Our target was the bacterial short-chain reductase NovJ: MAKGAVEGLALSLAAELSPHIRINVVAPSLTRTPLAAAITGNETLASGIASMHALQRLGTPEDIGALAAFLVSAEAGWITGQVIGVDGGRSTLRTKG

Our starting point was this 88-residue minibinder: LSSFDPNELVVAIQINRPYDSPAARERAEALAARVRERARREGLPFPDMDLGVFEDARGRPRGVRAPFRVPSEEALRRVGRVLRAALA

The two are predicted to dock like this:
């Protein structure tokens, strides 16, 4: 709910502030949080949660940072108004798992 | 379960032209300074923001980058006011 409101406002701002400003939203999956730390300290639970991702692992701060760095670079100049999932495929893909 | 993870808002401000002169870099740095000052007035914590002029593959200044996390809708509204004012 609050996450969706942030995404909607960001897209509205991207439209309003174009062409001078690009605004994109990076949407992570399970990342480094107190809950993630509890999960990663339990190998069986971490393995189970990791298997829910098409890419078979939990995300890291580096996964998020890599996209953020690209989005602010000149090479991303044609990308604005996007909500981009960085979640190992969890939200969009169903795999034989 | 991303209930603990705030969306990360990535903001890039583009300078349309010219890209290959000292004046373009000066304008980009002036814009970064305006964004920084207005963010301070709004009480936005930009402690990790490295406002900088970024360049294209040819070395031309393209704009100011300001990646940061946005923990709430209210914080994002404040960012909107800052950016709007900085462009005026």
């Amino acid at each position: 709910m609050a996450k969706g409101a942030v995404e909607g406002l960001a897209l509205s701002l991207a439209a309003e502030l174009s062409p001078h400003i690009r605004i994109n939203v990076v949407a992570p999956s399970l990342t480094r949080t107190p809950l993630a730390a509890a999960i990663t300290g339990n190998e069986t639970l971490a393995s189970g949660i990791a298997s829910m991702h098409a890419l078979q692992r939990l995300g890291t701060p580096e996964d998020i940072g890599a996209l953020a760095a690209f989005l602010v670079s000149a090479e991303a100049g044609w990308i604005t108004g996007q909500v981009i999932g960085v979640d190992g495929g969890r939200s969009t893909l169903r795999t034989k798992g | 379960l991303s209930s603990f993870d705030p969306n990360e808002l990535v903001v890039a401000i583009q300078i349309n032209r010219p890209y290959d002169s000292p004046a373009a870099r000066e304008r980009a740095e002036a814009l970064a300074a305006r964004v920084r000052e207005r963010a301070r007035r709004e009480g936005l914590p930009f402690p990790d923001m490295d406002l900088g002029v970024f360049e294209d593959a040819r070395g031309r200044p393209r704009g100011v980058r300001a990646p940061f996390r946005v923990p709430s809708e209210e914080a994002l509204r404040r960012v909107g006011r800052v950016l709007r004012a900085a462009l005026a």

At the site, the binder's first strand paired backbone to backbone with the target's H20 to V26. Its second helix lay against target V6 to L17, and its other strands reached target V72 to A74. Every structure here was computed, and every effect reflects a model's assessment of the interface rather than a measurement. Edits always name binder residues, and each variant was built on the baseline, the best design up to that point.

We began with E55->Q + L87->F. E55, on the second strand, grazed target A74, while L87, on the second helix, rested against target H20 and I21. In this variant, predicted recognition of the target was poorer. F87 kept both partners, but the binder shifted and lost the backbone hydrogen bond from its E8 to target V26. The larger ring may have disturbed the strand pairing, though neither edit was tested alone.

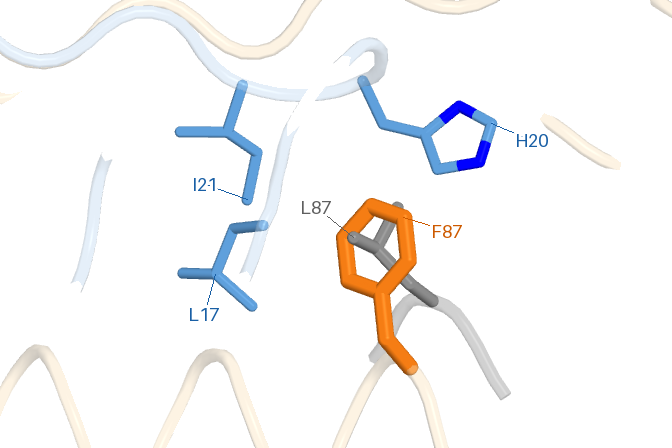
L87->F beside target L17, H20 and I21, with the old side chain gray, the new one orange and target residues blue. Dashes in these pictures mark polar contacts in a single prediction; a bond that most other predictions lack is treated as absent in the text.

Next came D50->E + R65->K + L76->A. D50 had no lasting target contact, R65 touched target V72, and helical L76 met target V6, L9, A10 and L13. Set against the baseline, this variant was superior in predicted binding, and all three edits were carried forward. E50 stayed free, K65 kept V72, A76 retained only target L9, and binder E73 reached target A5. Perhaps alanine let the helices settle together more comfortably, but the gain belonged to the trio.

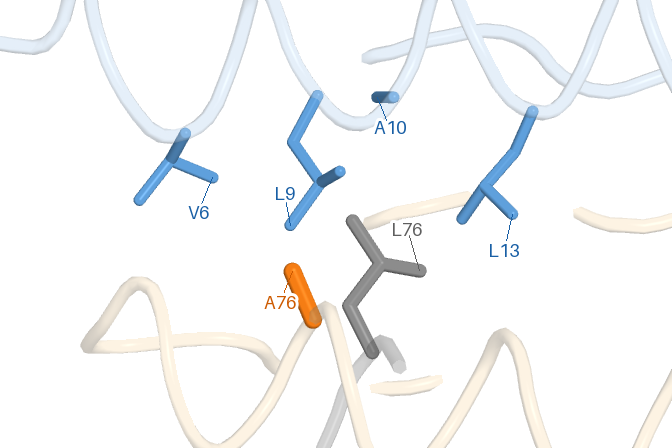
L76->A with target V6, L9, A10 and L13.

R84->Q changed a second-helix arginine that lay against target E16 and formed a salt bridge with it. Taken on its own, the edit appeared to strongly disfavor modelled binding. Glutamine still hydrogen-bonded to E16, but the charge pairing was gone, and binder I13 left target I21. New contacts elsewhere did not compensate, suggesting that a neutral donor was a poor substitute opposite this acid.

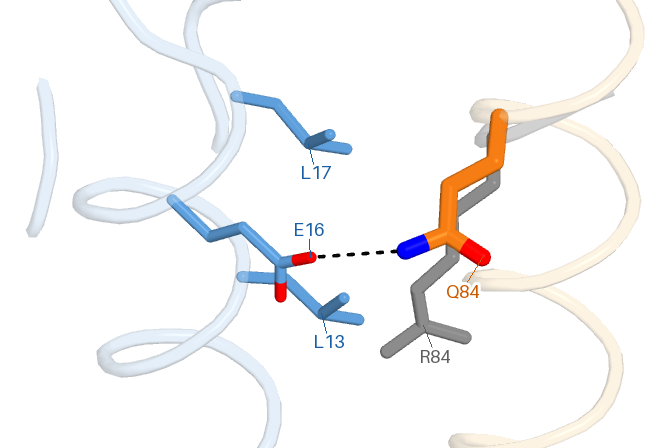
R84->Q with target L13, E16 and L17.

A12->S added a hydroxyl on the first strand, where alanine touched target R22 and paired with its backbone. Here, computed recognition was much poorer. Serine preserved the pairing, added a hydrogen bond to R22 and touched target V72, so the contacts did not explain the drop. One possibility was that removing water from the hydroxyl cost more than the new bond repaid.

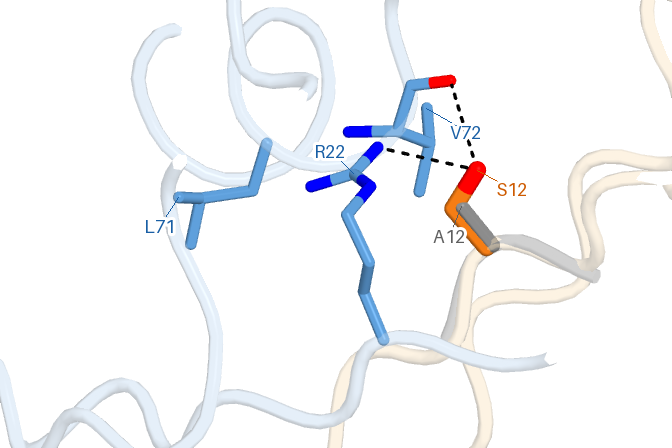
A12->S with target R22, L71 and V72.

I13->K + L87->F involved two partners of target I21, with L87 also touching target L17 and H20. Against the baseline, predicted binding was far inferior. Both new residues reached I21, but F87 lacked leucine's other contacts, and binder L83 lost I21. A charge and a rigid ring, introduced together, probably unsettled this hydrophobic cluster.

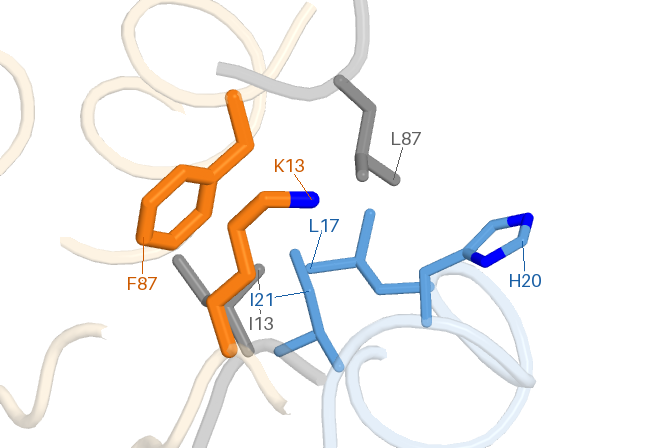
I13->K + L87->F with target L17, H20 and I21.

E8->D + A12->D + I13->V all fell on the first strand. E8 and A12 paired with the backbone of target V26 and R22, respectively, and I13 leaned on target I21. Together, the edits were predicted to weaken binding greatly. Both backbone bonds disappeared, and all three new residues merely skimmed the target. Aspartate is generally a poor strand former, which could explain the loosened pairing.

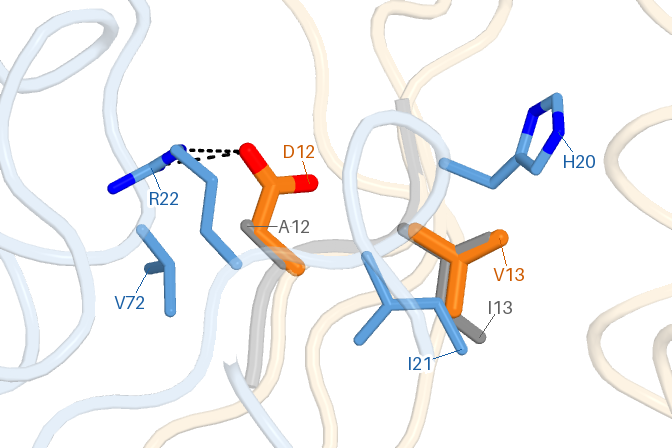
A12->D + I13->V with target H20, I21, R22 and V72.

K65->Y replaced the third-strand lysine resting on target V72. In this variant, modelled recognition was poorer. Tyrosine touched the same valine and nothing changed elsewhere, leaving no clear explanation in the contacts. A flexible, positively charged chain, whether lysine or the original arginine, may have suited the spot better than a ring.

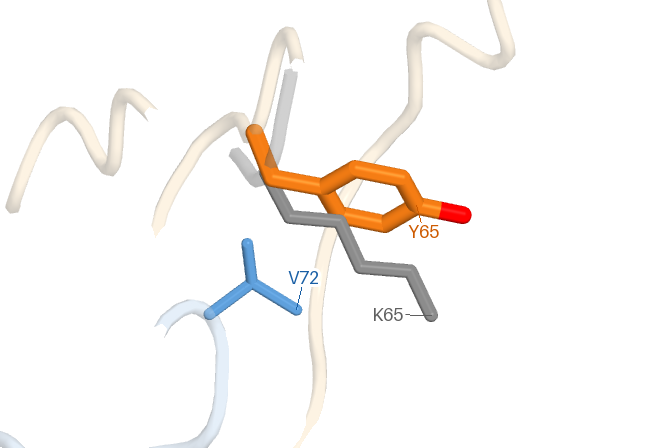
K65->Y with target V72.

In E55->Q + R62->A + R84->K, the old residues had unequal roles: E55 now had no stable partner, R62 brushed target A74, and R84 held target E16. Compared with the baseline, computed binding was far inferior. Q55 grazed A74 and A62 made no lasting contact. K84 kept the salt bridge but lost arginine's packing against E16, as glutamine had. Charge alone may therefore have been insufficient, although the accompanying edits could also have been responsible.

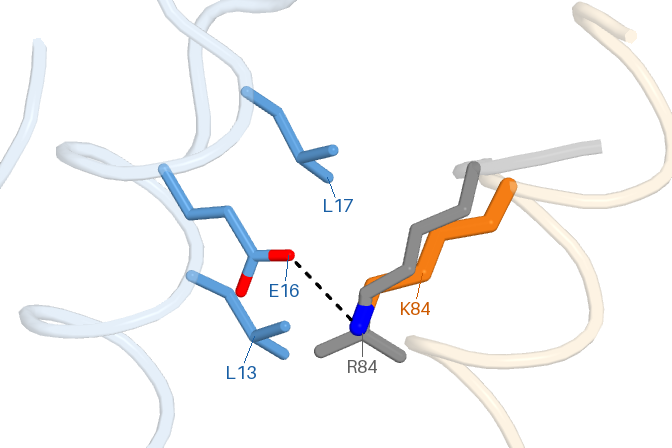
R84->K with target L13, E16 and L17.

G80->I + L87->Y enlarged two residues on the second helix. G80 lay just within reach of target L13, and L87 sat against target L17, H20 and I21. The pair appeared to disfavor predicted binding heavily. The binder could not be placed reliably, so there were no new contacts to interpret. Crowding between the helices was a plausible cause.

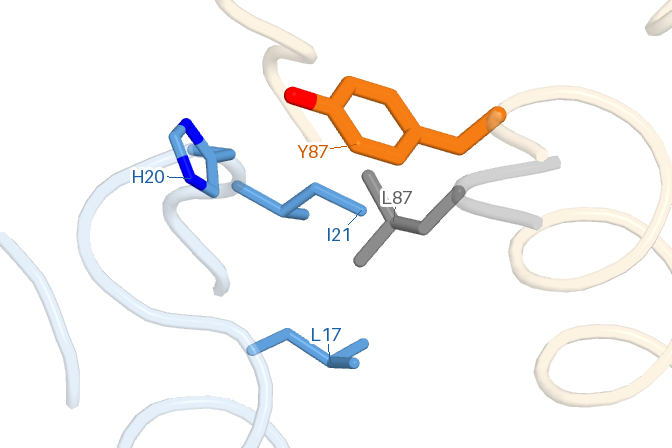
L87->Y with target L17, H20 and I21.

Then came N16->S + E55->A + S72->A. The loop residues N16 and S72 lightly touched target H20 and V6, respectively, while E55 had no regular partner. Predicted recognition was much poorer. Again, the binder's position was uncertain. Such faint original contacts did not account for the loss, which might instead have reflected changes in the binder's own fold.

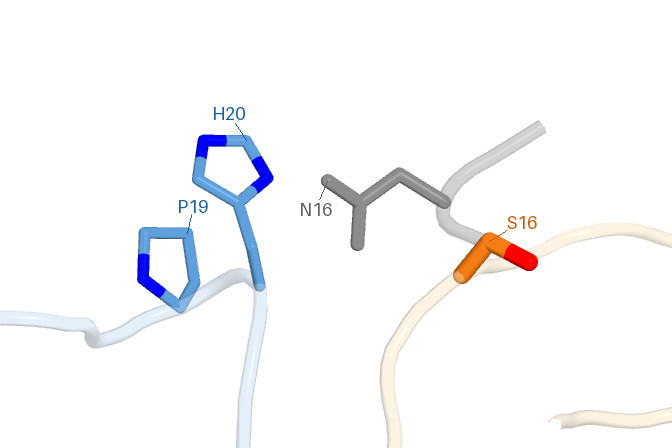
N16->S with target P19 and H20, the variant superimposed on the earlier design's pose.

L1->A trimmed the binder's first residue, which had rested on target I49. Set against the baseline, its modelled binding was superior, and it became the new baseline. Alanine had no persistent target contact, but binder N7 gained a hydrogen bond to target K3. Releasing the tip may have let the adjoining loop sit more favorably.

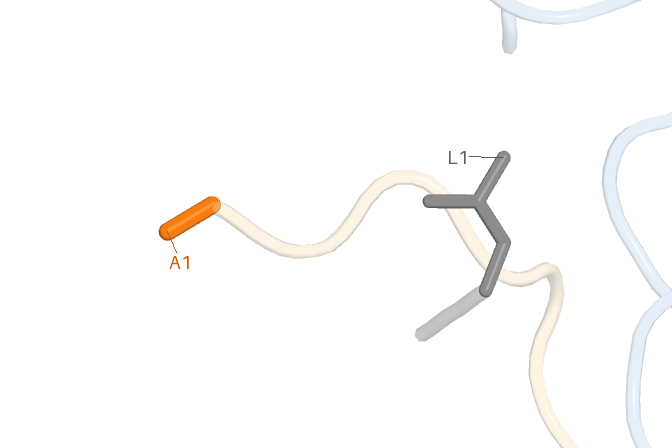
L1->A, with the old binder superimposed on the new pose and no target residue near enough to draw.

In D5->S + N16->P + K65->N, D5 was the best-connected residue, hydrogen-bonding to target K3, S29 and T31 and touching P28 and L30. N16 had no stable partner, and K65 met target V72. Taken together, the edits appeared to sharply disfavor computed binding. S5 kept none of that network, and the binder shifted, with P16 on target I21 and N65 on target A68. Losing the aspartate anchor was a likely contributor, though it was not isolated.

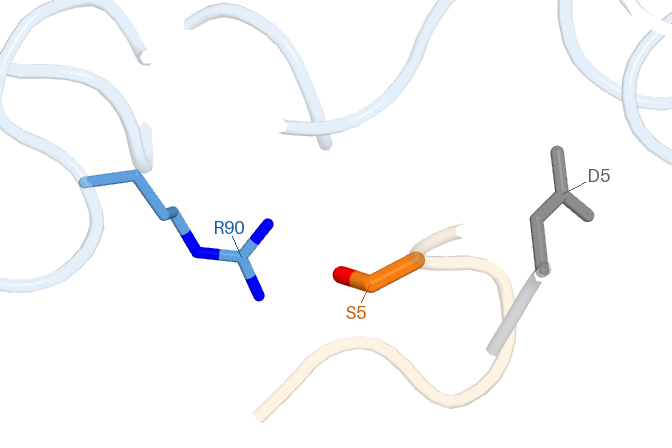
D5->S with target R90, the old binder superimposed on the new pose.

D48->S + M49->F altered neighboring loop residues, neither of which consistently reached the target. In this variant, predicted recognition was better, and both edits joined the baseline. F49 settled against target A68 and V72, while S48 brushed target I64, G65 and A68. The ring probably covered a hydrophobic patch on that helix, and removing the nearby charge may also have helped.

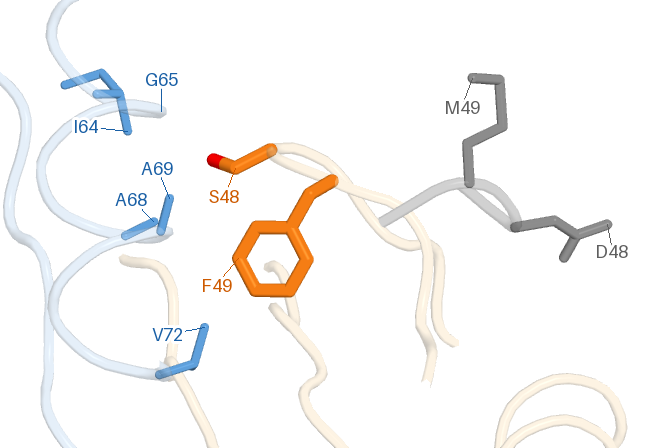
D48->S + M49->F with target I64, G65, A68, A69 and V72, the old binder superimposed on the new pose.

F54->Y + A57->P took us to the rim, where F54 skimmed target V72, S73 and A74, and A57 grazed target E75. Against the baseline, computed binding was inferior. Y54 made firmer contact with V72 and S73, as did P57 with E75. However, binder S3 lost its hydrogen bonds to target R90, and binder D5 left target L30. Tightening one edge seemed to loosen another.

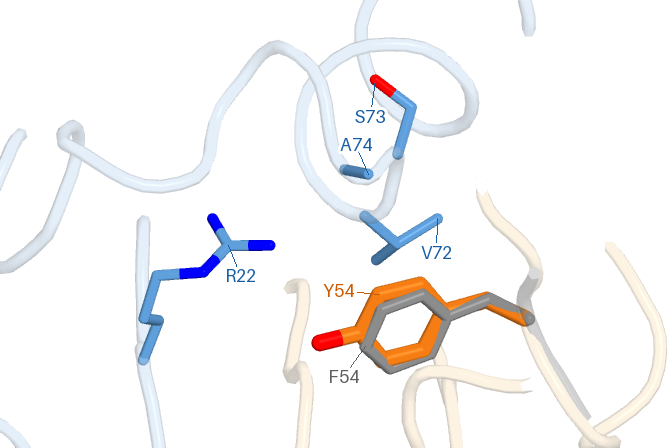
F54->Y with target R22, V72, S73 and A74.

V10->L + E73->M changed both strand and helix. V10 paired with the backbone of target N24 and nestled among target V26, A68 and V72, while E73 touched target A5 and L9. The combination was predicted to disfavor binding strongly. The binder moved, L10 paired with V26 instead of N24, and M73 only grazed A5. Leucine may have been too long for valine's niche, pushing the strand out of register, though the edits were not separated.

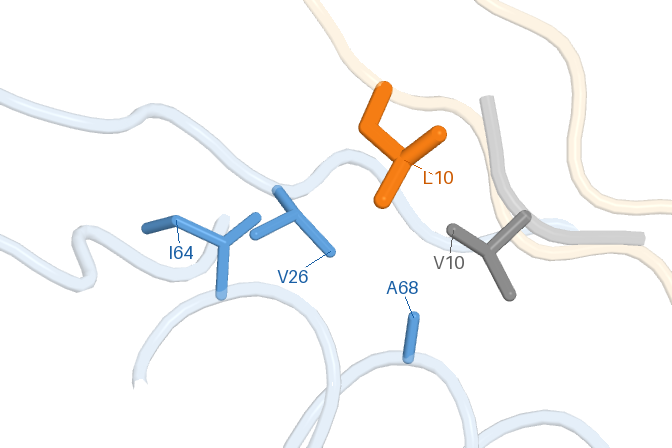
V10->L with target V26, I64 and A68, the old binder superimposed on the new pose.

A1->L + F54->Y + A57->P combined the original first residue with the rim edits. A1 had no lasting partner, while F54 and A57 lightly touched the target's V72 to E75 stretch. Modelled recognition was poorer. L1 regained target I49 and Y54 met target S73, but binder S3 lost its backbone hydrogen bond to target R90, and binder D5 again left target L30. Restoring leucine apparently did not rescue the rim pair.

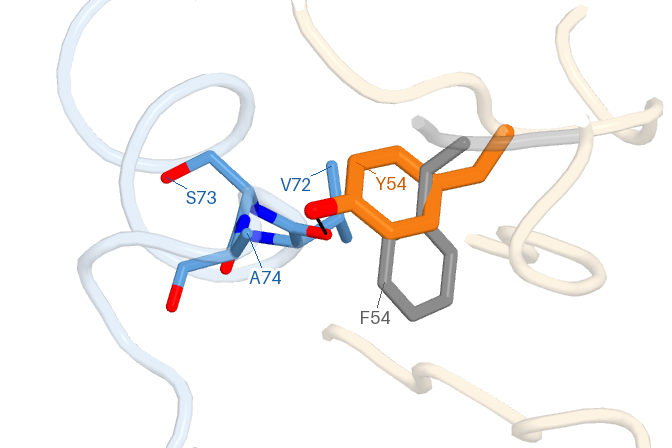
F54->Y with target V72, S73 and A74.

The best design overall therefore carried L1->A + D48->S + M49->F + D50->E + R65->K + L76->A. Its predicted binding was far better than the starting design's, and its interface was modelled with confidence.

This was its sequence: ASSFDPNELVVAIQINRPYDSPAARERAEALAARVRERARREGLPFPSFELGVFEDARGRPRGVKAPFRVPSEEAARRVGRVLRAALA

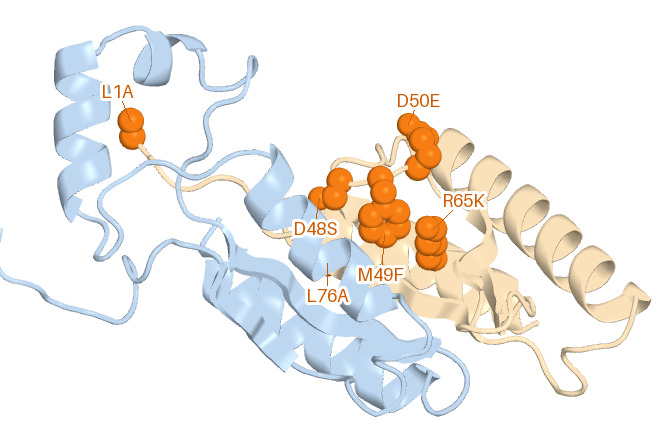
The whole final complex, with the target pale blue, the binder pale orange and side chains that differ from the start as orange spheres.

So what did NovJ want from a binder? The predictions favored a strand, binder E8 to Q14, held in register along target H20 to V26, with compact valine at 10, small nonpolar alanine at 12 and hydrophobic isoleucine at 13. Ahead of it, they favored a short residue at position 1 and a hydrogen-bonding loop, with binder S3 on target R90, D5 on target S29 and T31, and N7 on target K3.

On the binder's helix, the favored arrangement had alanine at 76, arginine at 84 opposite target E16, and leucines at 83 and 87 against target L17 and I21. Phenylalanine at binder 49 covered target A68 and V72, with a flexible lysine at 65 alongside. Several of these preferences came from combined edits or from contacts alone, and so remained tentative.

The predictions argued against serine at binder 12, a neutral glutamine at 84 and tyrosine at 65. They also disfavored combinations that put new charges in the strand, added bulk at 10, 80 or 87, removed the aspartate at 5, or gained rim contacts at the expense of the anchoring loop.